The target was a YjcQ family protein from Staphylococcaceae, possibly a single domain of the full protein, and its partner was a designed minibinder of 81 residues.

Target sequence: MNKQKLRYAMLKEIENGKEEISAKSFEISHDDFAEQAIFLKREGYITNYCKGDNIIWLEKGKTRLTQAGENYLQENSTIGKSYKLAKEIRDWMK

Starting binder: GLSEEKIIEFIEAILISIILNIEDIIDDLKRLRRVRRRGEGNQQQQEEEESIEKSIEENLEEIEENKKLLKLFLEMLKKQQ

Here is the predicted structure of the unmutated complex.
Amino acid sequence: MNKQKLRYAMLKEIENGKEEISAKSFEISHDDFAEQAIFLKREGYITNYCKGDNIIWLEKGKTRLTQAGENYLQENSTIGKSYKLAKEIRDWMK
Amino acid sequence: GLSEEKIIEFIEAILISIILNIEDIIDDLKRLRRVRRRGEGNQQQQEEEESIEKSIEENLEEIEENKKLLKLFLEMLKKQQ
Repeated sequence: MNKQKLRYAMLKEIENGKEEISAKSFEISHDDFAEQAIFLKREGYITNYCKGDNIIWLEKGKTRLTQAGENYLQENSTIGKSYKLAKEIRDWMK
Repeated sequence: GLSEEKIIEFIEAILISIILNIEDIIDDLKRLRRVRRRGEGNQQQQEEEESIEKSIEENLEEIEENKKLLKLFLEMLKKQQ
């Protein structure tokens, strides 16, 4: 999955109050998910991530959007629309 | 059937996706240049380069898939006229 799409999707799920967000949420490898979670914290878009037994995930109440994360979602809504329509295309083709 | 308006929305979404793939590749190329300039030639540098190259390849594969979809929906748009 494209990194910008994944970052947007992860931030959006946090904004929506999803209880748990992990690689399974997006059907991607753990390494790909972990890389973006680490990126989002390092660059200041989220407050923290959860880590245990070499697994990274996000939890409601432990991972929060920063102001920068909220601004990113507001400024990049076209990425979200593209992602949703891509899912519609795949569903239409099934 | 899909409406003409919906087909156009799908085409726009596909084009945006291709743009994002290109932006990721450009960013990855800049990262690759920085990694090579700092280069100690060790295994850690080698692994970082391979990870970046994998990201580029995945974006190129997505572009190829999106090109196929674009052709499909452009043909559908032509047939509605």

The site combined two kinds of surface. One was polar, built around the target's N-terminal M1 and N2 and the helical K3, Q4 and K5, with D32 and E35 nearby. The other ran along the target's C-terminal helical stretch, from T78 to M93, and offered the hydrophobic side chains of I79, L85, I89 and W92. The binder laid its first helix across both surfaces, with its second helix adding contacts at each end. All structures and changes in binding described here were computed, and none was checked by measurement. Each trial was compared with its parent, the best design up to that point.

The first trial made N21H/E23R in the binder's first helix. N21 had only grazed target N2, while E23 had hydrogen-bonded to target Q4. The variant ranked worse. H21 settled against N2, but R23 hardly reached Q4. The lost hydrogen bond may have mattered, as may the added positive charge near the target's K3 and K5.

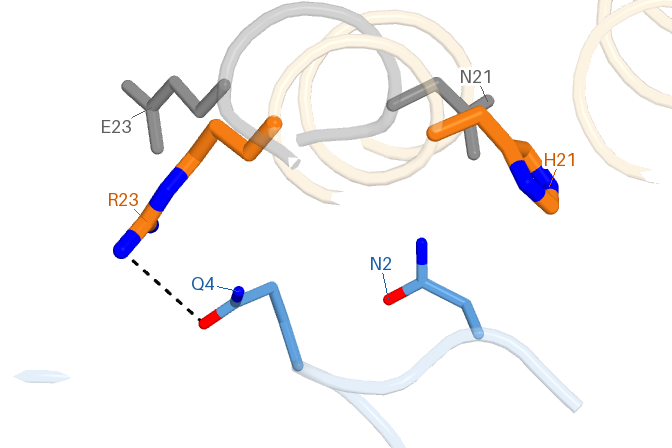
The binder's E23R and N21H beside target N2 and Q4, with old side chains in gray, new ones in orange and target residues in blue. Only one of the repeated predictions is pictured each time, with dashes for its possible hydrogen bonds; the text follows the consensus of the predictions, so the two can differ.

F10I/D24E changed both ends of the same helix's binding face. F10 had rested on target L85, E88 and I89, and D24 had hydrogen-bonded to target N2 and the backbone of K3. This design was predicted to bind more weakly. E24 kept those bonds and added a salt bridge to K3, although binder D28 lost its own. I10 made only glancing contact, and binder I14 came away from I89. The smaller, branched isoleucine probably could not cover the surface that the ring had.

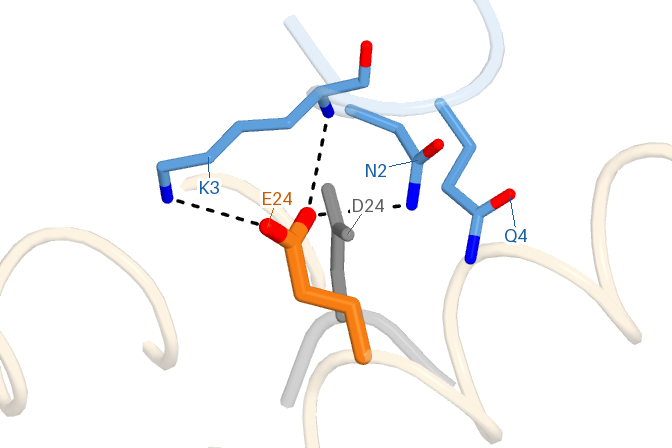
D24E with target N2, K3 and Q4.

Next came L2K/E9D/D28E/L69M. Binder L2, in the N-terminal loop, had lain against target W92, and E9 had brushed L85. D28 had paired with target K3, while L69, in the second helix, had packed against I89 and M93. The combination was far inferior by the score and gave no reliable model of the complex. A charged lysine may have suited the tryptophan poorly, but the four effects could not be separated.

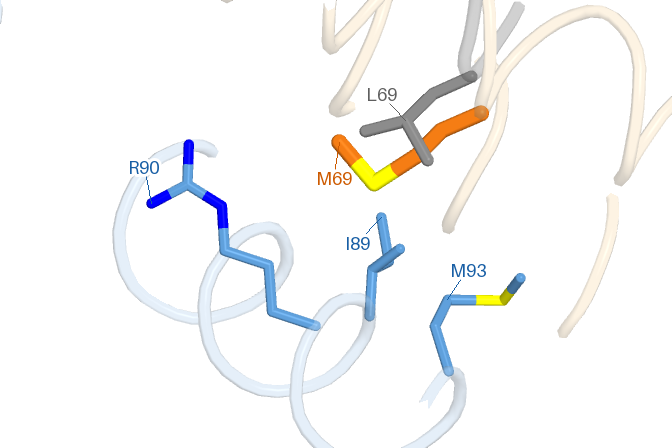
L69M with target I89, R90 and M93.

The substitutions A13G/L20F/N21D/D24E all lay in the first helix. A13 had touched target L85 and bonded through its backbone to S82, and L20 had packed against target Q4, K5 and I79. N21 and D24 had faced target N2. The variant was predicted to bind far more tightly and became the parent. G13 kept the backbone bond, while F20 lay against Q4, T78 and I79. D21 formed a salt bridge with K5, and E24 formed one with K3 while bonding to the backbone of K3 and Q4. Binder F10 now reached W92 and I16 reached T78, although the E23 hydrogen bond and D28 salt bridge were lost. Broader packing and acids matched to the lysines plausibly explained the gain, but no single substitution could be credited.

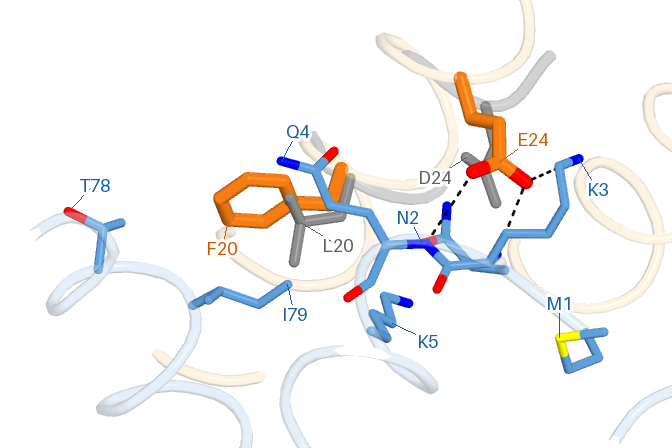
L20F and D24E with target M1 through K5, T78 and I79.

I16A/E24D shortened two binder side chains. I16 had packed against target T78 and S82, and E24 had gripped the target's N-terminal segment. The design ranked far worse, and its position on the target became uncertain. Alanine presumably gave up packing, and aspartate may have lacked the reach that this parent required.

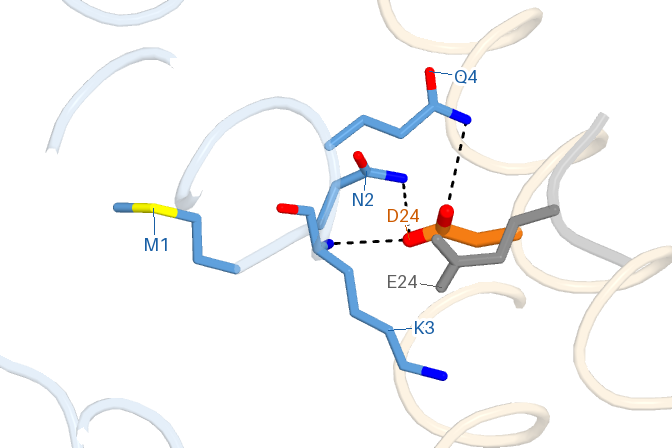
E24D with target M1, N2, K3 and Q4.

L2V/F10Y addressed the hydrophobic end, where binder L2 had touched target W92 and F10 had spanned L85, E88, I89 and W92. The pair underperformed in silico. V2 still met W92, but Y10 did not, and binder E24 lost its bond to the backbone of target Q4. The added hydroxyl may have displaced the ring, though the smaller valine could also have contributed.

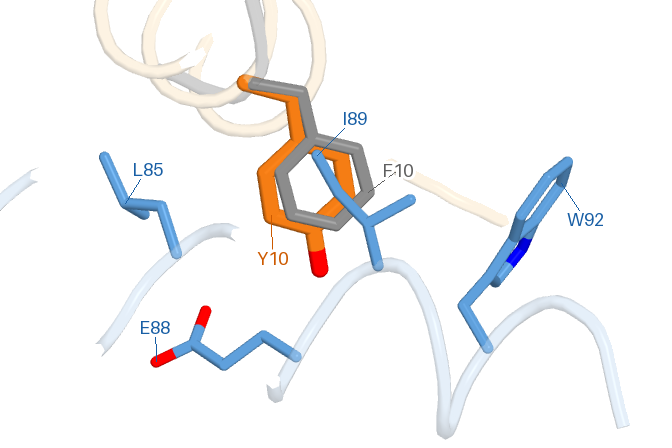
F10Y with target L85, E88, I89 and W92.

In I14H/D28S, the binder exchanged an isoleucine that had packed against target I89 and an aspartate that, in this parent, scarcely touched K3. The change was predicted to be very harmful, and no dependable binding arrangement emerged. Placing a polar imidazole against a hydrophobic side chain seemed the likelier cause.

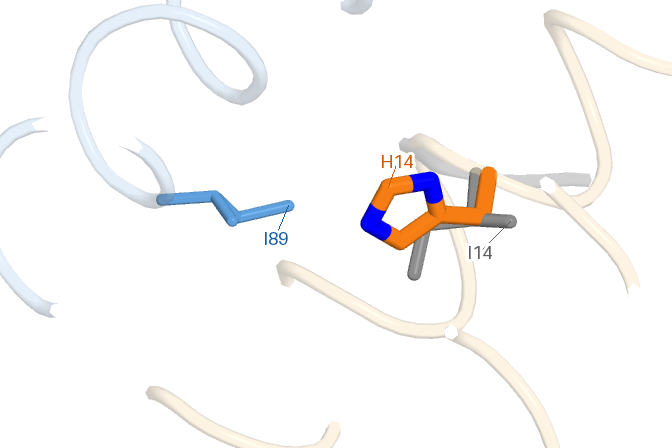
I14H with target I89, the variant overlaid on its parent's pose.

K6Y/D21Q/E23T/E24I replaced four charged residues of the first helix. K6, D21 and E24 had formed salt bridges with target E88, K5 and K3, respectively, whereas E23 had only skimmed Q4. The variant ranked far below its parent and could not be placed with confidence. None of the new side chains carried a charge, so removing three ion pairs at once was a plausible explanation.

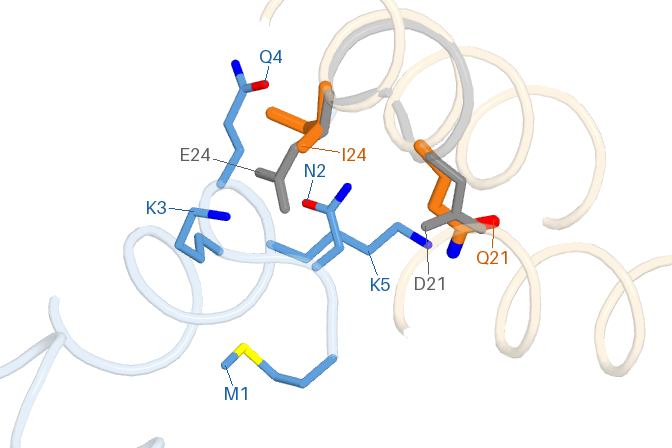
E24I and D21Q with target M1 through K5, the variant overlaid on its parent's pose.

L2S/K6R/N59Y/E62D involved both ends of the interface. Binder L2 and K6 had engaged target W92 and E88. In the second helix, N59 had hydrogen-bonded to target N2, and E62 had bonded to the backbone of M1 and N2 while pairing with K5. Predicted binding was much weaker, and the modelled complex was unreliable. A bulky tyrosine and a shortened acid may have disrupted the polar network, while serine offered W92 little hydrophobic surface.

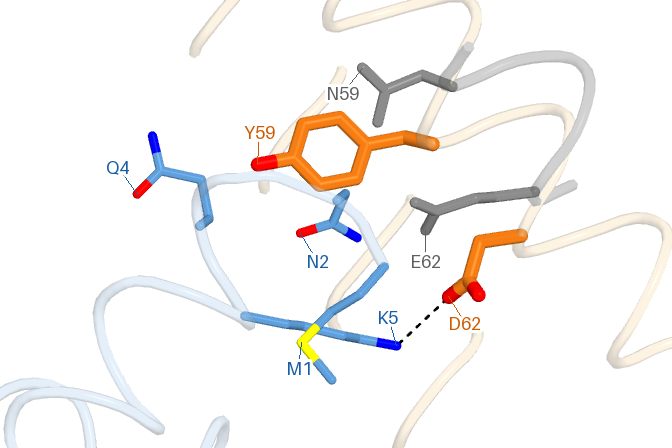
E62D and N59Y with target M1, N2, Q4 and K5.

S55Y/E58D was confined to the second helix. S55 had hydrogen-bonded to target K3, and E58 had sat near the like-charged target D32. The variant outperformed its parent in silico and replaced it. Y55 packed against target M1, K3 and E35 and hydrogen-bonded to E35. D58 remained near D32, but now touched M1 and bonded to its backbone. Binder K54 gained a salt bridge with D32, and D28 took over from E24 as the ionic partner of K3. Together, the substitutions appeared to widen the interface around the target's N-terminus.

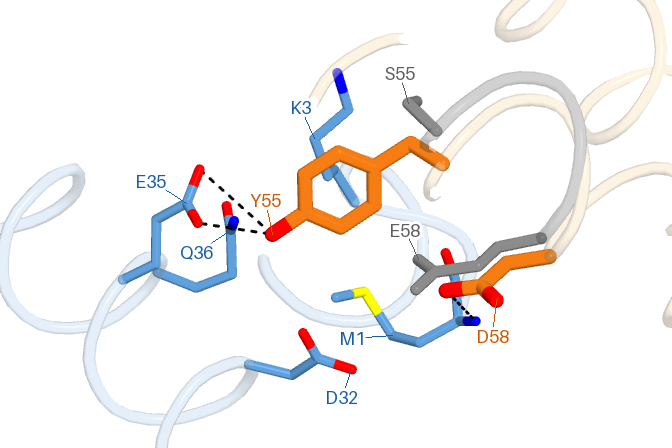
S55Y and E58D with target M1, K3, D32, E35 and Q36.

F10M/D28N altered the binder's ring on the hydrophobic patch around target I89 and the acid newly paired with K3. The design proved far inferior by the score, with no trustworthy pose. Flexible methionine lacks a flat aromatic face and asparagine lacks a charge, so either could have been responsible.

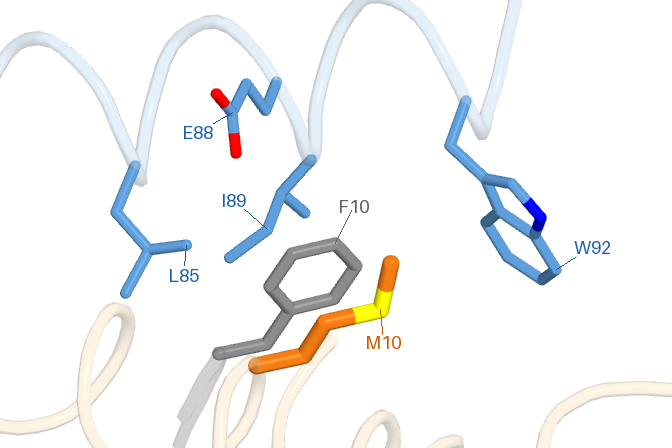
F10M with target L85, E88, I89 and W92.

E24D/N42G/Y55S/D58E restored three starting residues and changed the binder's loop residue N42, which had made no lasting contact with the target. E24 had bonded to the backbone of target K3 and Q4, Y55 to E35, and D58 to the backbone of M1. The variant was predicted to bind much more weakly. D24 bonded to N2 and paired with K3 but lost the Q4 backbone bond. S55 and E58 returned to their earlier contacts, binder E62 no longer packed against M1, and F10 left W92. The result was consistent with the value of enclosing M1, although the other two substitutions may have added to the loss.

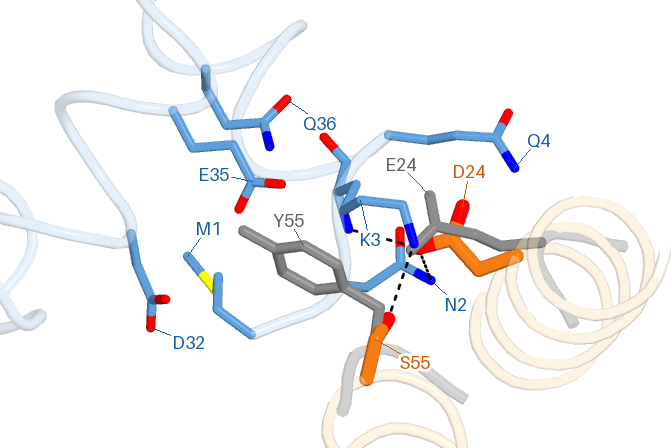
E24D and Y55S with target M1 through Q4, D32, E35 and Q36.

L2W/N59S enlarged the binder residue lying against target W92 and shrank the one hydrogen-bonded to target N2. It underperformed badly in silico, leaving the binding geometry unresolved. Serine may have been too short to reach N2, or tryptophan too large for its place.

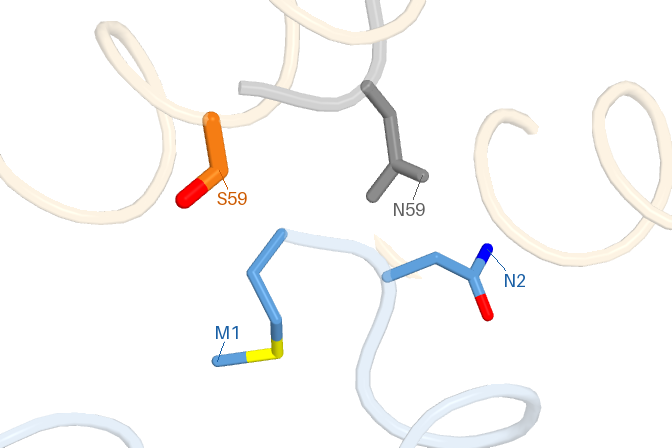
N59S with target M1 and N2, the variant overlaid on its parent's pose.

With E24K/K54R, the binder reversed the charge of the residue bonded to the backbone of target K3 and Q4, and modified the lysine paired with target D32. The pair was predicted to be severely harmful, and no convincing complex was obtained. Arginine preserved the charge at 54, so suspicion fell mainly on K24, which could not accept backbone hydrogen bonds and would be repelled by K3.

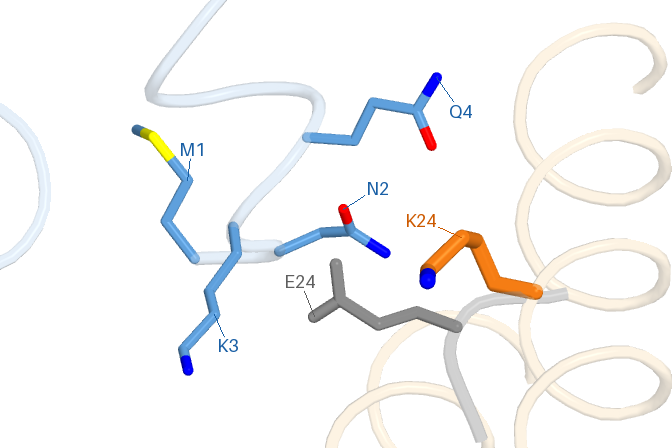
E24K with target M1, N2, K3 and Q4.

S17Y/D21E changed two binder partners of target K5, the first having hydrogen-bonded to it and the second having formed a salt bridge. The design ranked far worse and lacked a well-defined pose. Tyrosine probably crowded a space suited to serine, though the longer acid might also have been poorly positioned.

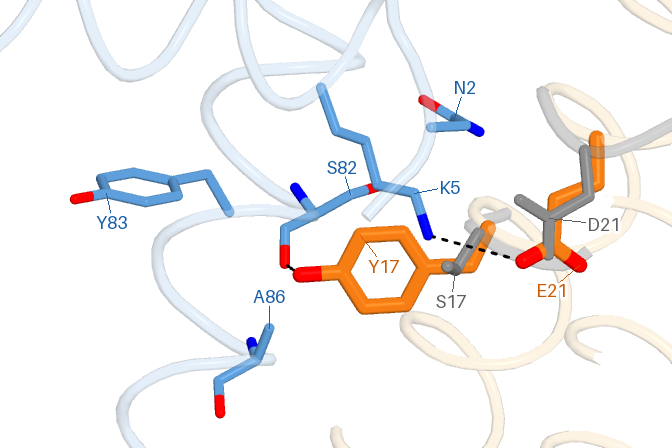
S17Y and D21E with target N2, K5, S82, Y83 and A86.

F10K/E24R/D28H/L72A touched both surfaces. Binder F10 had covered the patch around target I89, E24 and D28 had engaged K3, and L72 had lightly touched W92. The variant was predicted to bind far more weakly, and its placement was doubtful. It probably suffered from putting a charge on the hydrophobic patch while replacing two acids beside a lysine.

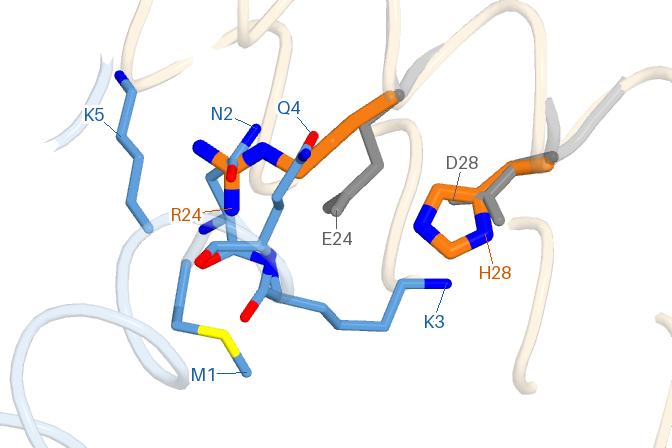
E24R and D28H with target M1 through K5, the variant overlaid on its parent's pose.

The best design overall carried A13G/L20F/N21D/D24E/S55Y/E58D. It ranked far better than the starting binder, and its interface was predicted with confidence.

Final binder: GLSEEKIIEFIEGILISIIFDIEEIIDDLKRLRRVRRRGEGNQQQQEEEESIEKYIEDNLEEIEENKKLLKLFLEMLKKQQ

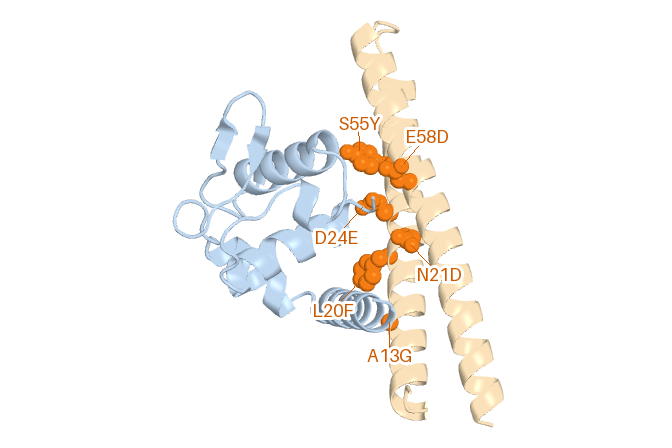
The final complex, with the target in pale blue, the binder in pale orange and side chains differing from the start as orange spheres.

Because every trial changed several residues, the preferences at individual positions remained inferences. On the target's hydrophobic surface, the predictions favored phenylalanine at binder position 10, supported by nonpolar L2, I14, L69, F73 and M76 around target I89, W92 and M93. In the middle of the site, they favored I16 and F20 against target T78 and I79, with small residues at 13 and 17.

At the polar end, they favored binder acids facing the target's lysines, with D21 and E62 on K5, D28 on K3, and E24 also accepting backbone hydrogen bonds. Binder Y55, D58 and N59 surrounded target M1 and N2, while K6 and K54 complemented target E88 and D32. The designs that fared poorly suggested avoiding positive charge near target K3 and K5, loss of the binder's salt bridges, bulk at position 17, and polar or smaller replacements for its hydrophobic contacts.